# A nanobody against a Kineococcus subtilisin inhibitor-like protein

Target: MSSSASPSGPVSASATGSSVTVTVDDGNGGRQTWELSCSADGVVAGDHPDAQNACAAIAAAKKPWAPVPKDAACTMIYGGPQTATVKGTWDGVDVDAAFNREDGCEIARWDRIAPLLQPGTPAGRGGSGGGT

Starting nanobody (VHH): QVQLQESGGGLVQAGGSLRLSCAGSGRMSIINVMAWFRQAPGKEREFVSSIETESDSAVYRDSVKGRFTIARDNAANAVYLQMNSLKPEDTAVYYCAAINLRRIKVYWGQGTQVTVSS

Predicted complex (target, then binder):
Amino acid sequence: MSSSASPSGPVSASATGSSVTVTVDDGNGGRQTWELSCSADGVVAGDHPDAQNACAAIAAAKKPWAPVPKDAACTMIYGGPQTATVKGTWDGVDVDAAFNREDGCEIARWDRIAPLLQPGTPAGRGGSGGGT
Amino acid sequence: QVQLQESGGGLVQAGGSLRLSCAGSGRMSIINVMAWFRQAPGKEREFVSSIETESDSAVYRDSVKGRFTIARDNAANAVYLQMNSLKPEDTAVYYCAAINLRRIKVYWGQGTQVTVSS
């Protein structure tokens, strides 16, 4: 009797990707949404402008999705009106995280994965009117 | 297996410059992105800059853009961070990172201290 080699080896392949949708709102009516895939087979895909750097930043960050602890003591520094959301999966774990820059803790959290939320800015970020 | 060694840190006055180096050894051909992170006392490690090994596309955190430049020497498997107009808030241990995106694997260096005095 073969040990059945129990192919209860489960449906392992279905849980292997890292794929997120990133939406960034600049607080002034500008809103951008990117898809980013950092797949286990080594393909970085999607339309994020700095896809490889974004995947790398997420991979290097410690707990990139964890919210600021509820009772954290945070400096009252305002980092700007930008907000972002990240939804999808990372390394098989559901991601549904929101980001802002409203105090020192939130700024630090944003900055840990800045390449994802704030891809390289062309010269002349002169806002909506600058054109590029 | 990838090993990284940072160098070039030290003490510098505000407004000064330093150039950090990170030498990589081992299977560097599997590395897609090289990056610098930093960690100040009592704070979490934060992103500074990164560069893609194939395109040399670079990204910077906003607070260092225009002051820091990341560059790579492909033949030497090295990455550099030129830091100009240094400020006391740049004081931190700077870590080099090499990232294999195919396996989502990060290799870290040991860190080099940068101290900016006022």

The site centers on helical target residues Q52, N53, C55, A56, A59, A60, D111 and P115, bordered by strand residue C38, the A40–G42 segment and loop residue W90. Numbering is sequential along each chain, with no antibody scheme applied.

Every structure here is predicted, and every binding label is computed from those structures, not measured. Each mutant is built on and compared with the baseline, the best design so far.

## CDR2 and CDR3 along the target helices

V59->K/V106->I likely makes the nanobody a much looser binder than the baseline. In CDR2, V59 rests against target D50, N53 and P115, while V106 in CDR3 covers target A59 and A60. The mutant cannot be placed reliably. Either a long, charged lysine or an extra carbon against the flat alanine patch could spoil the fit.

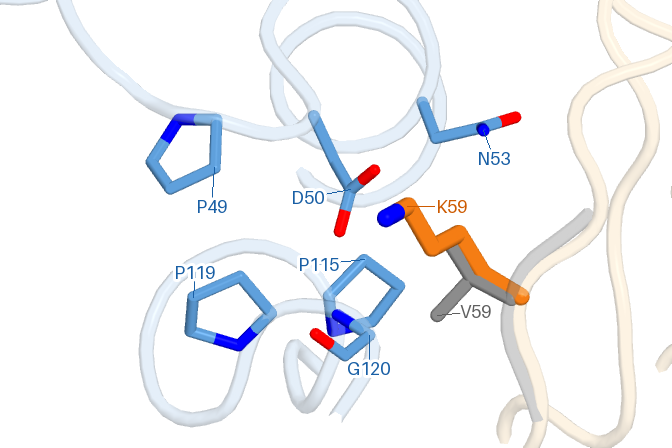
V59->K overlaid on the baseline pose near target D50, N53 and P115, with the old side chain gray, the new one orange and target residues blue. Throughout, dashed lines are the polar contacts of just the one model drawn; some don't hold up in repeat predictions, and the text doesn't count them.

Our model suggests that A58->G/I104->T strongly hinders recognition of the target. Binder A58 only grazes target N53, whereas I104 in CDR3 lies against target A59 and W90. No dependable pose emerges. Threonine puts a hydroxyl on a nonpolar patch, a plausible cost, though glycine may also loosen CDR2.

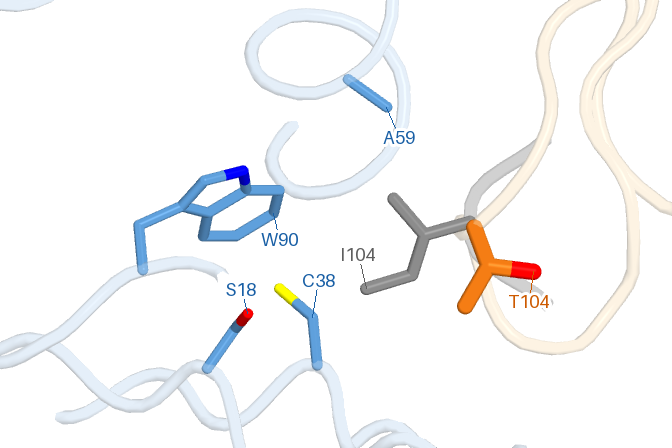
I104->T overlaid on the baseline pose beside target C38, A59 and W90.

The predicted binding call for D56->G/I104->L is a large gain. Binder position 56 in CDR2 has no lasting target contact before or after. L104 keeps target W90 and trades A59 for C38, while binder R102 stops packing against target D41. Leucine branches farther from the backbone and may fit this patch better, but removing a negative charge near an acidic target could also help. Both substitutions enter the baseline.

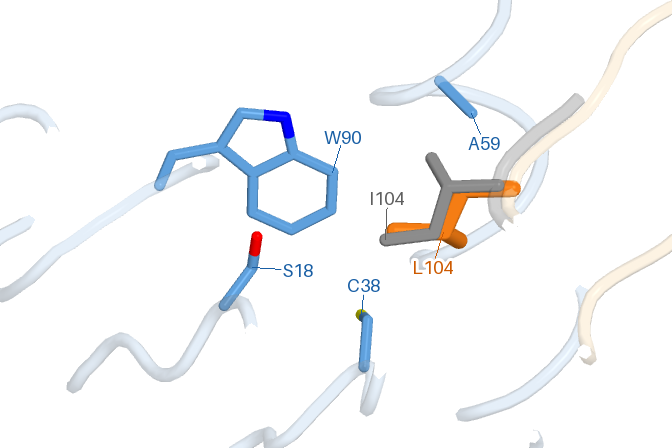
I104->L among target S18, C38, A59 and W90.

## CDR3 and its neighboring loops

M34->W/R102->K is predicted to yield a much looser binder. M34 in CDR1 makes no steady target contact, while R102 in CDR3 lies against target G42 and shares a backbone hydrogen bond with it. The mutant's placement is uncertain. Position 34 usually faces a nanobody's core, where tryptophan could distort the loops, but the pair leaves the cause open.

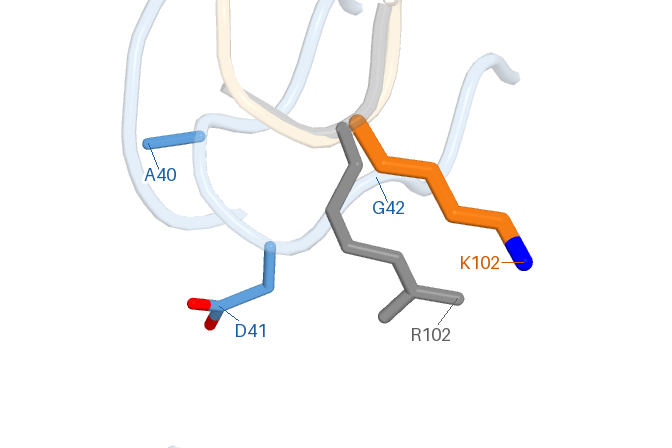
R102->K overlaid on the baseline pose beside target A40, D41 and G42.

E52->S/L104->F likely loosens binding considerably. E52 in CDR2 leans on target Q52, and L104 sits against target C38 and W90. The model finds no convincing arrangement. Serine may be too short to reach the glutamine, and a rigid ring may not fit where leucine does.

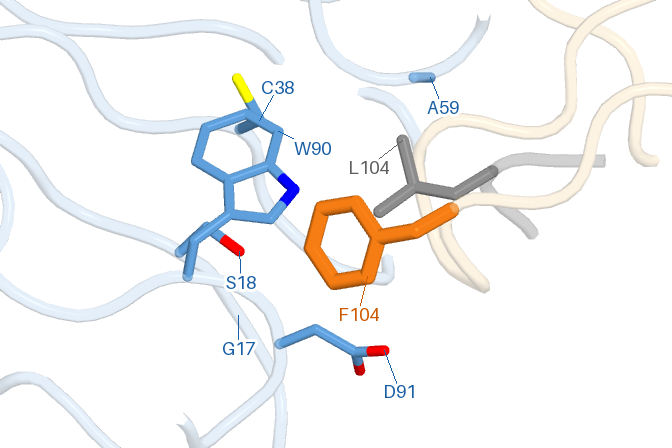
L104->F near target S18, C38, A59 and W90.

Our model suggests that I99->Y/L104->F greatly weakens recognition. I99 in CDR3 normally covers target A56, but the mutant has no reliable pose. Aromatic rings here may hold the loop away from the helix. Phenylalanine at 104 now appears in two losses, making it suspect, although it is never tested alone.

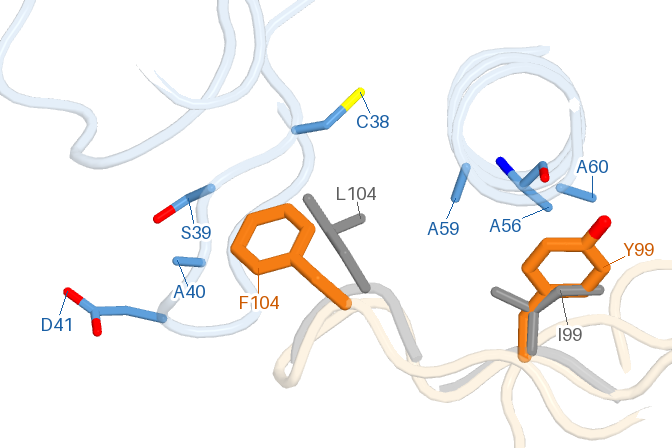
I99->Y/L104->F overlaid on the baseline pose near target C38, A56, A59 and A60.

## Around target N53, C55 and W90

The computed binding call for S50->G/S57->P is a large loss. Both CDR2 serines hydrogen-bond to target N53, S57 through a backbone interaction. G50 only brushes N53, and P57 barely reaches target D50 and N53. Glycine lacks a hydroxyl, and proline lacks an amide hydrogen and constrains the loop, which probably explains the missing bonds. A hydrogen bond gained between binder D62 and target Q118 does not compensate.

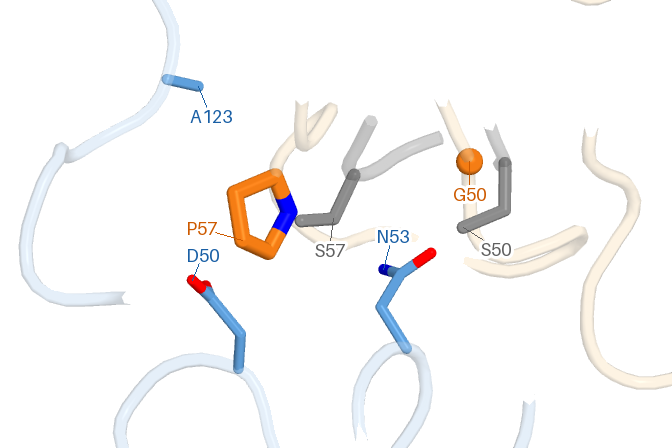
S50->G/S57->P near target D50 and N53.

N100->R/L104->D is expected to yield a far looser binder. N100 in CDR3 has no stable target contact, whereas L104 covers target C38 and W90. The mutant does not dock convincingly. Burying aspartate against those nonpolar residues would cost it its hydration, making it the likelier culprit.

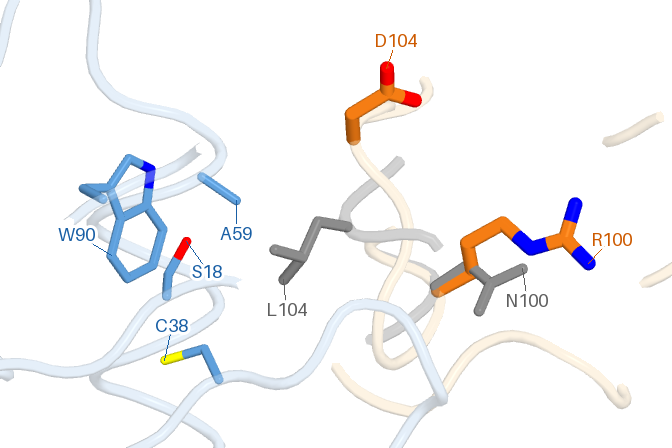
N100->R/L104->D overlaid on the baseline pose near target C38, A59 and W90.

E52->R/L101->V likely makes the nanobody bind much more loosely. L101 in CDR3 nestles among target V44, Q52, C55 and A56, with binder E52 also touching Q52. No trustworthy pose results. Valine may underfill the leucine's niche, while arginine adds bulk and reverses the charge next door.

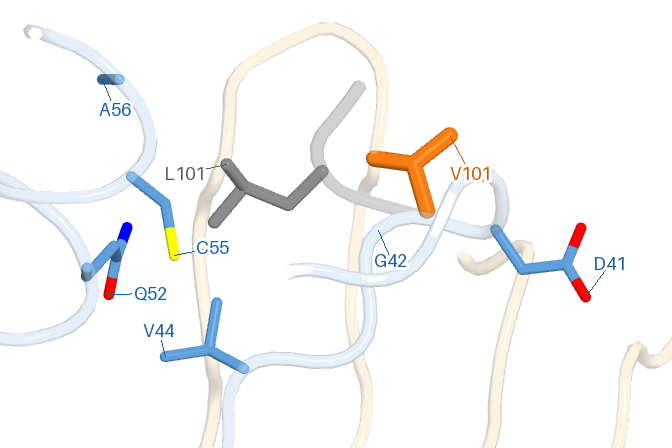
L101->V among target V44, Q52, C55 and A56.

Our model suggests that S57->T/L101->F sharply hinders recognition, and it leaves the mutant's position unresolved. Threonine could in principle keep the backbone bond from binder S57 to target N53, though its branch may shift the loop. Phenylalanine may be too broad for the niche beside target C55.

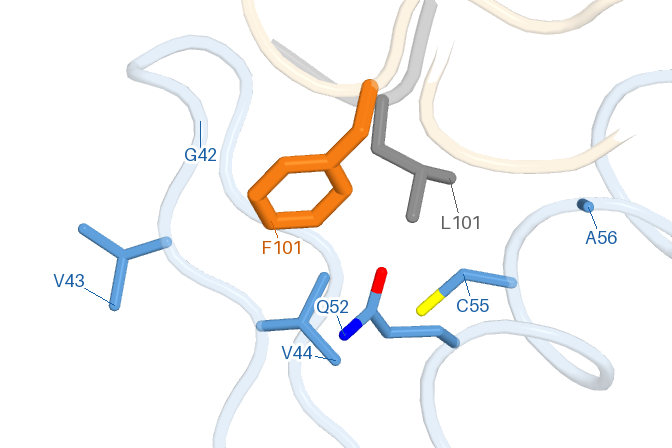
L101->F overlaid on the baseline pose near target V44, Q52, C55 and A56.

The predicted call for S50->T/I51->Q is a large loss of binding. Binder S50 hydrogen-bonds to target N53, which I51 scarcely touches, and the mutant has no clear pose. Threonine's methyl could misalign the hydroxyl, or glutamine could unsettle CDR2 by replacing a typically buried isoleucine.

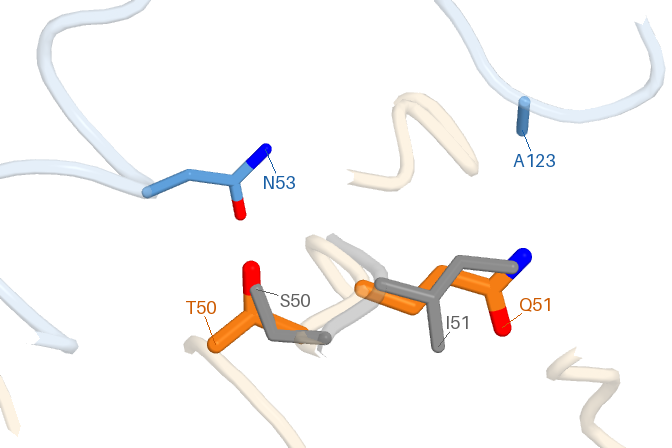
S50->T/I51->Q near target N53.

S55->T/L104->E yields a much looser binder in the model, with no credible placement. S55 in CDR2 has no persistent target contact, so suspicion falls on the glutamate. Like aspartate, it brings a charge to the position that packs against target C38 and W90.

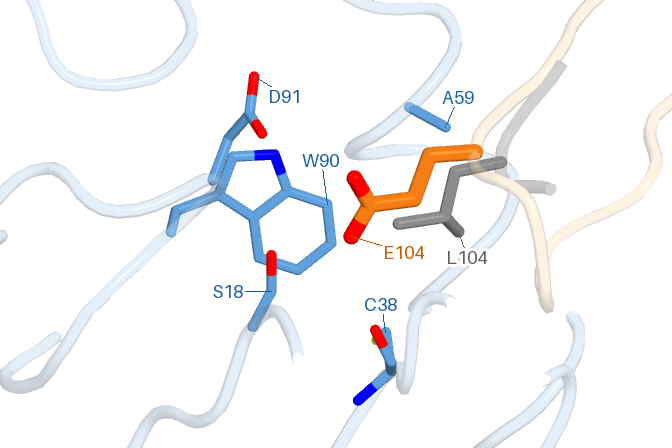
L104->E overlaid on the baseline pose near target C38, A59, W90 and D91.

## The target's A40–G42 segment and adjacent helix

N100->R/R102->K likely makes the nanobody a tighter binder than the baseline. R100, like the asparagine before it, has no steady target contact. K102 packs against target D41, replacing the arginine's contacts with G42. Binder R103 gains a backbone-to-backbone hydrogen bond with target A40, while L101 loses target V44.

The loop appears to resettle, and its added positive charge may suit the acidic surroundings, though neither substitution can be credited alone. Each appeared earlier in a losing mutant, which points to M34->W and L104->D as the probable liabilities there. R100 and K102 both join the baseline.

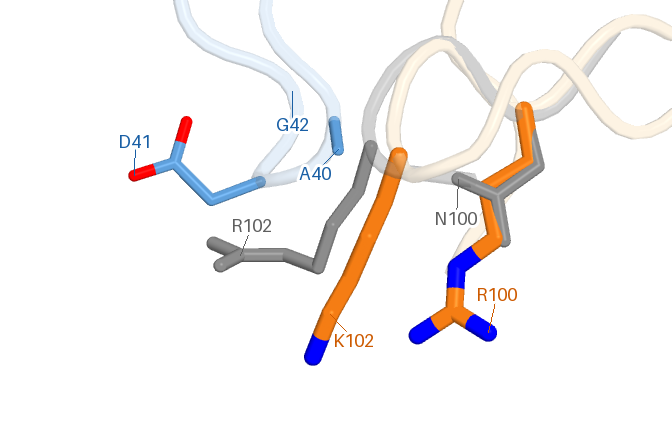
N100->R/R102->K beside target A40, D41 and G42.

Our model suggests that S50->M/L101->A markedly hinders recognition. M50 swaps the serine's hydrogen bond to target N53 for packing against N53, A56, A57 and P115. A101 touches target A56 instead of the leucine's Q52 and C55.

The pose shifts. Binder V33 and E52 gain contacts with target N53, and F47 with A114, but binder V59 loses target D50 and N53, and K102 loses D41. The new contacts apparently do not make up for the lost hydrogen bond and leucine packing.

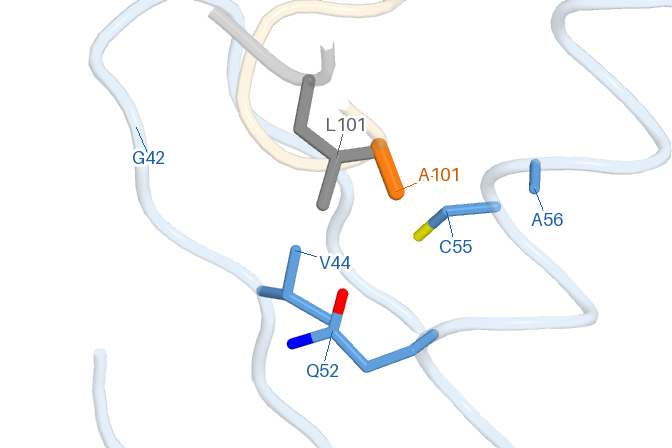
L101->A near target V44, Q52, C55 and A56.

The computed binding call for E52->R/I99->D is a large loss. Binder E52 and I99 rest on target Q52 and A56, respectively, and the mutant cannot be positioned with confidence. Aspartate is a poor partner for an alanine methyl. Arginine at 52 also featured in an earlier loss, so either substitution may contribute.

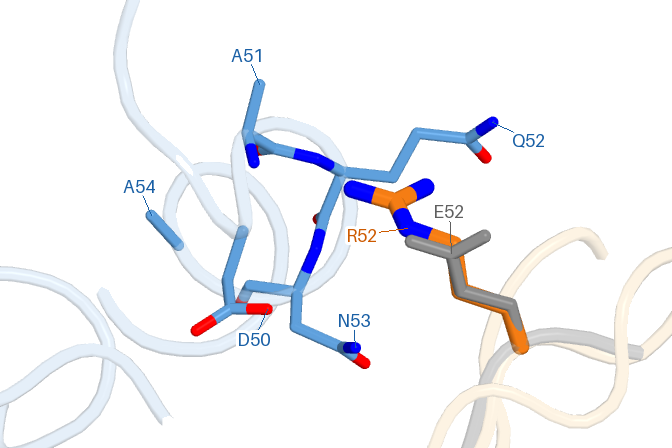
E52->R overlaid on the baseline pose near target D50, Q52 and N53.

## The assembled interface

The best design carries D56->G/N100->R/R102->K/I104->L. It is predicted to bind far better than the starting nanobody, with moderate confidence in its interface.

Final sequence: QVQLQESGGGLVQAGGSLRLSCAGSGRMSIINVMAWFRQAPGKEREFVSSIETESGSAVYRDSVKGRFTIARDNAANAVYLQMNSLKPEDTAVYYCAAIRLKRLKVYWGQGTQVTVSS

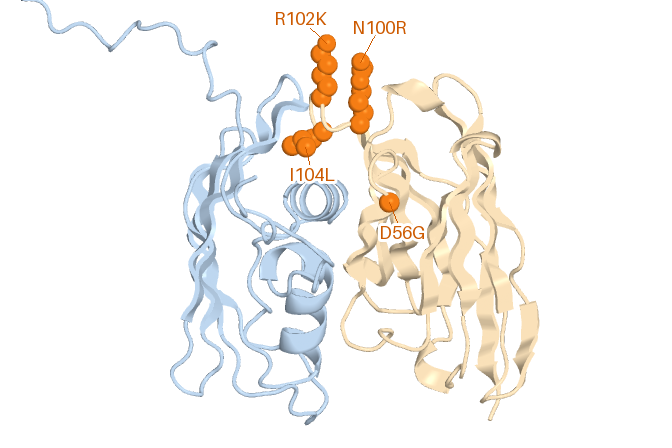
The final complex, with the target pale blue, the binder pale orange and side chains changed from the start shown as orange spheres.

## What this target wants

The predictions favor medium-sized aliphatic side chains in CDR3: I99 on target A56, L101 on Q52 and C55, L104 on A59 and W90 in the final pose, and V106 on A59 and A60. They also favor binder K102 beside target D41, together with R100 and G56, although these last two make no steady contact.

In CDR2, the favored pattern keeps S50 and S57 hydrogen-bonded to target N53, E52 against Q52, and a compact V59 near P115. The framework adds F37 and W108 on target A60, F47 on P115 and a salt bridge from R61 to D111, none of them tested by substitution.

The modelled losses argue against acidic or aromatic residues at binder 99 and 104, a polar threonine at 104, resizing L101, and disturbing the bonds to target N53. Because every mutant pairs two substitutions, these single-position preferences remain inferences.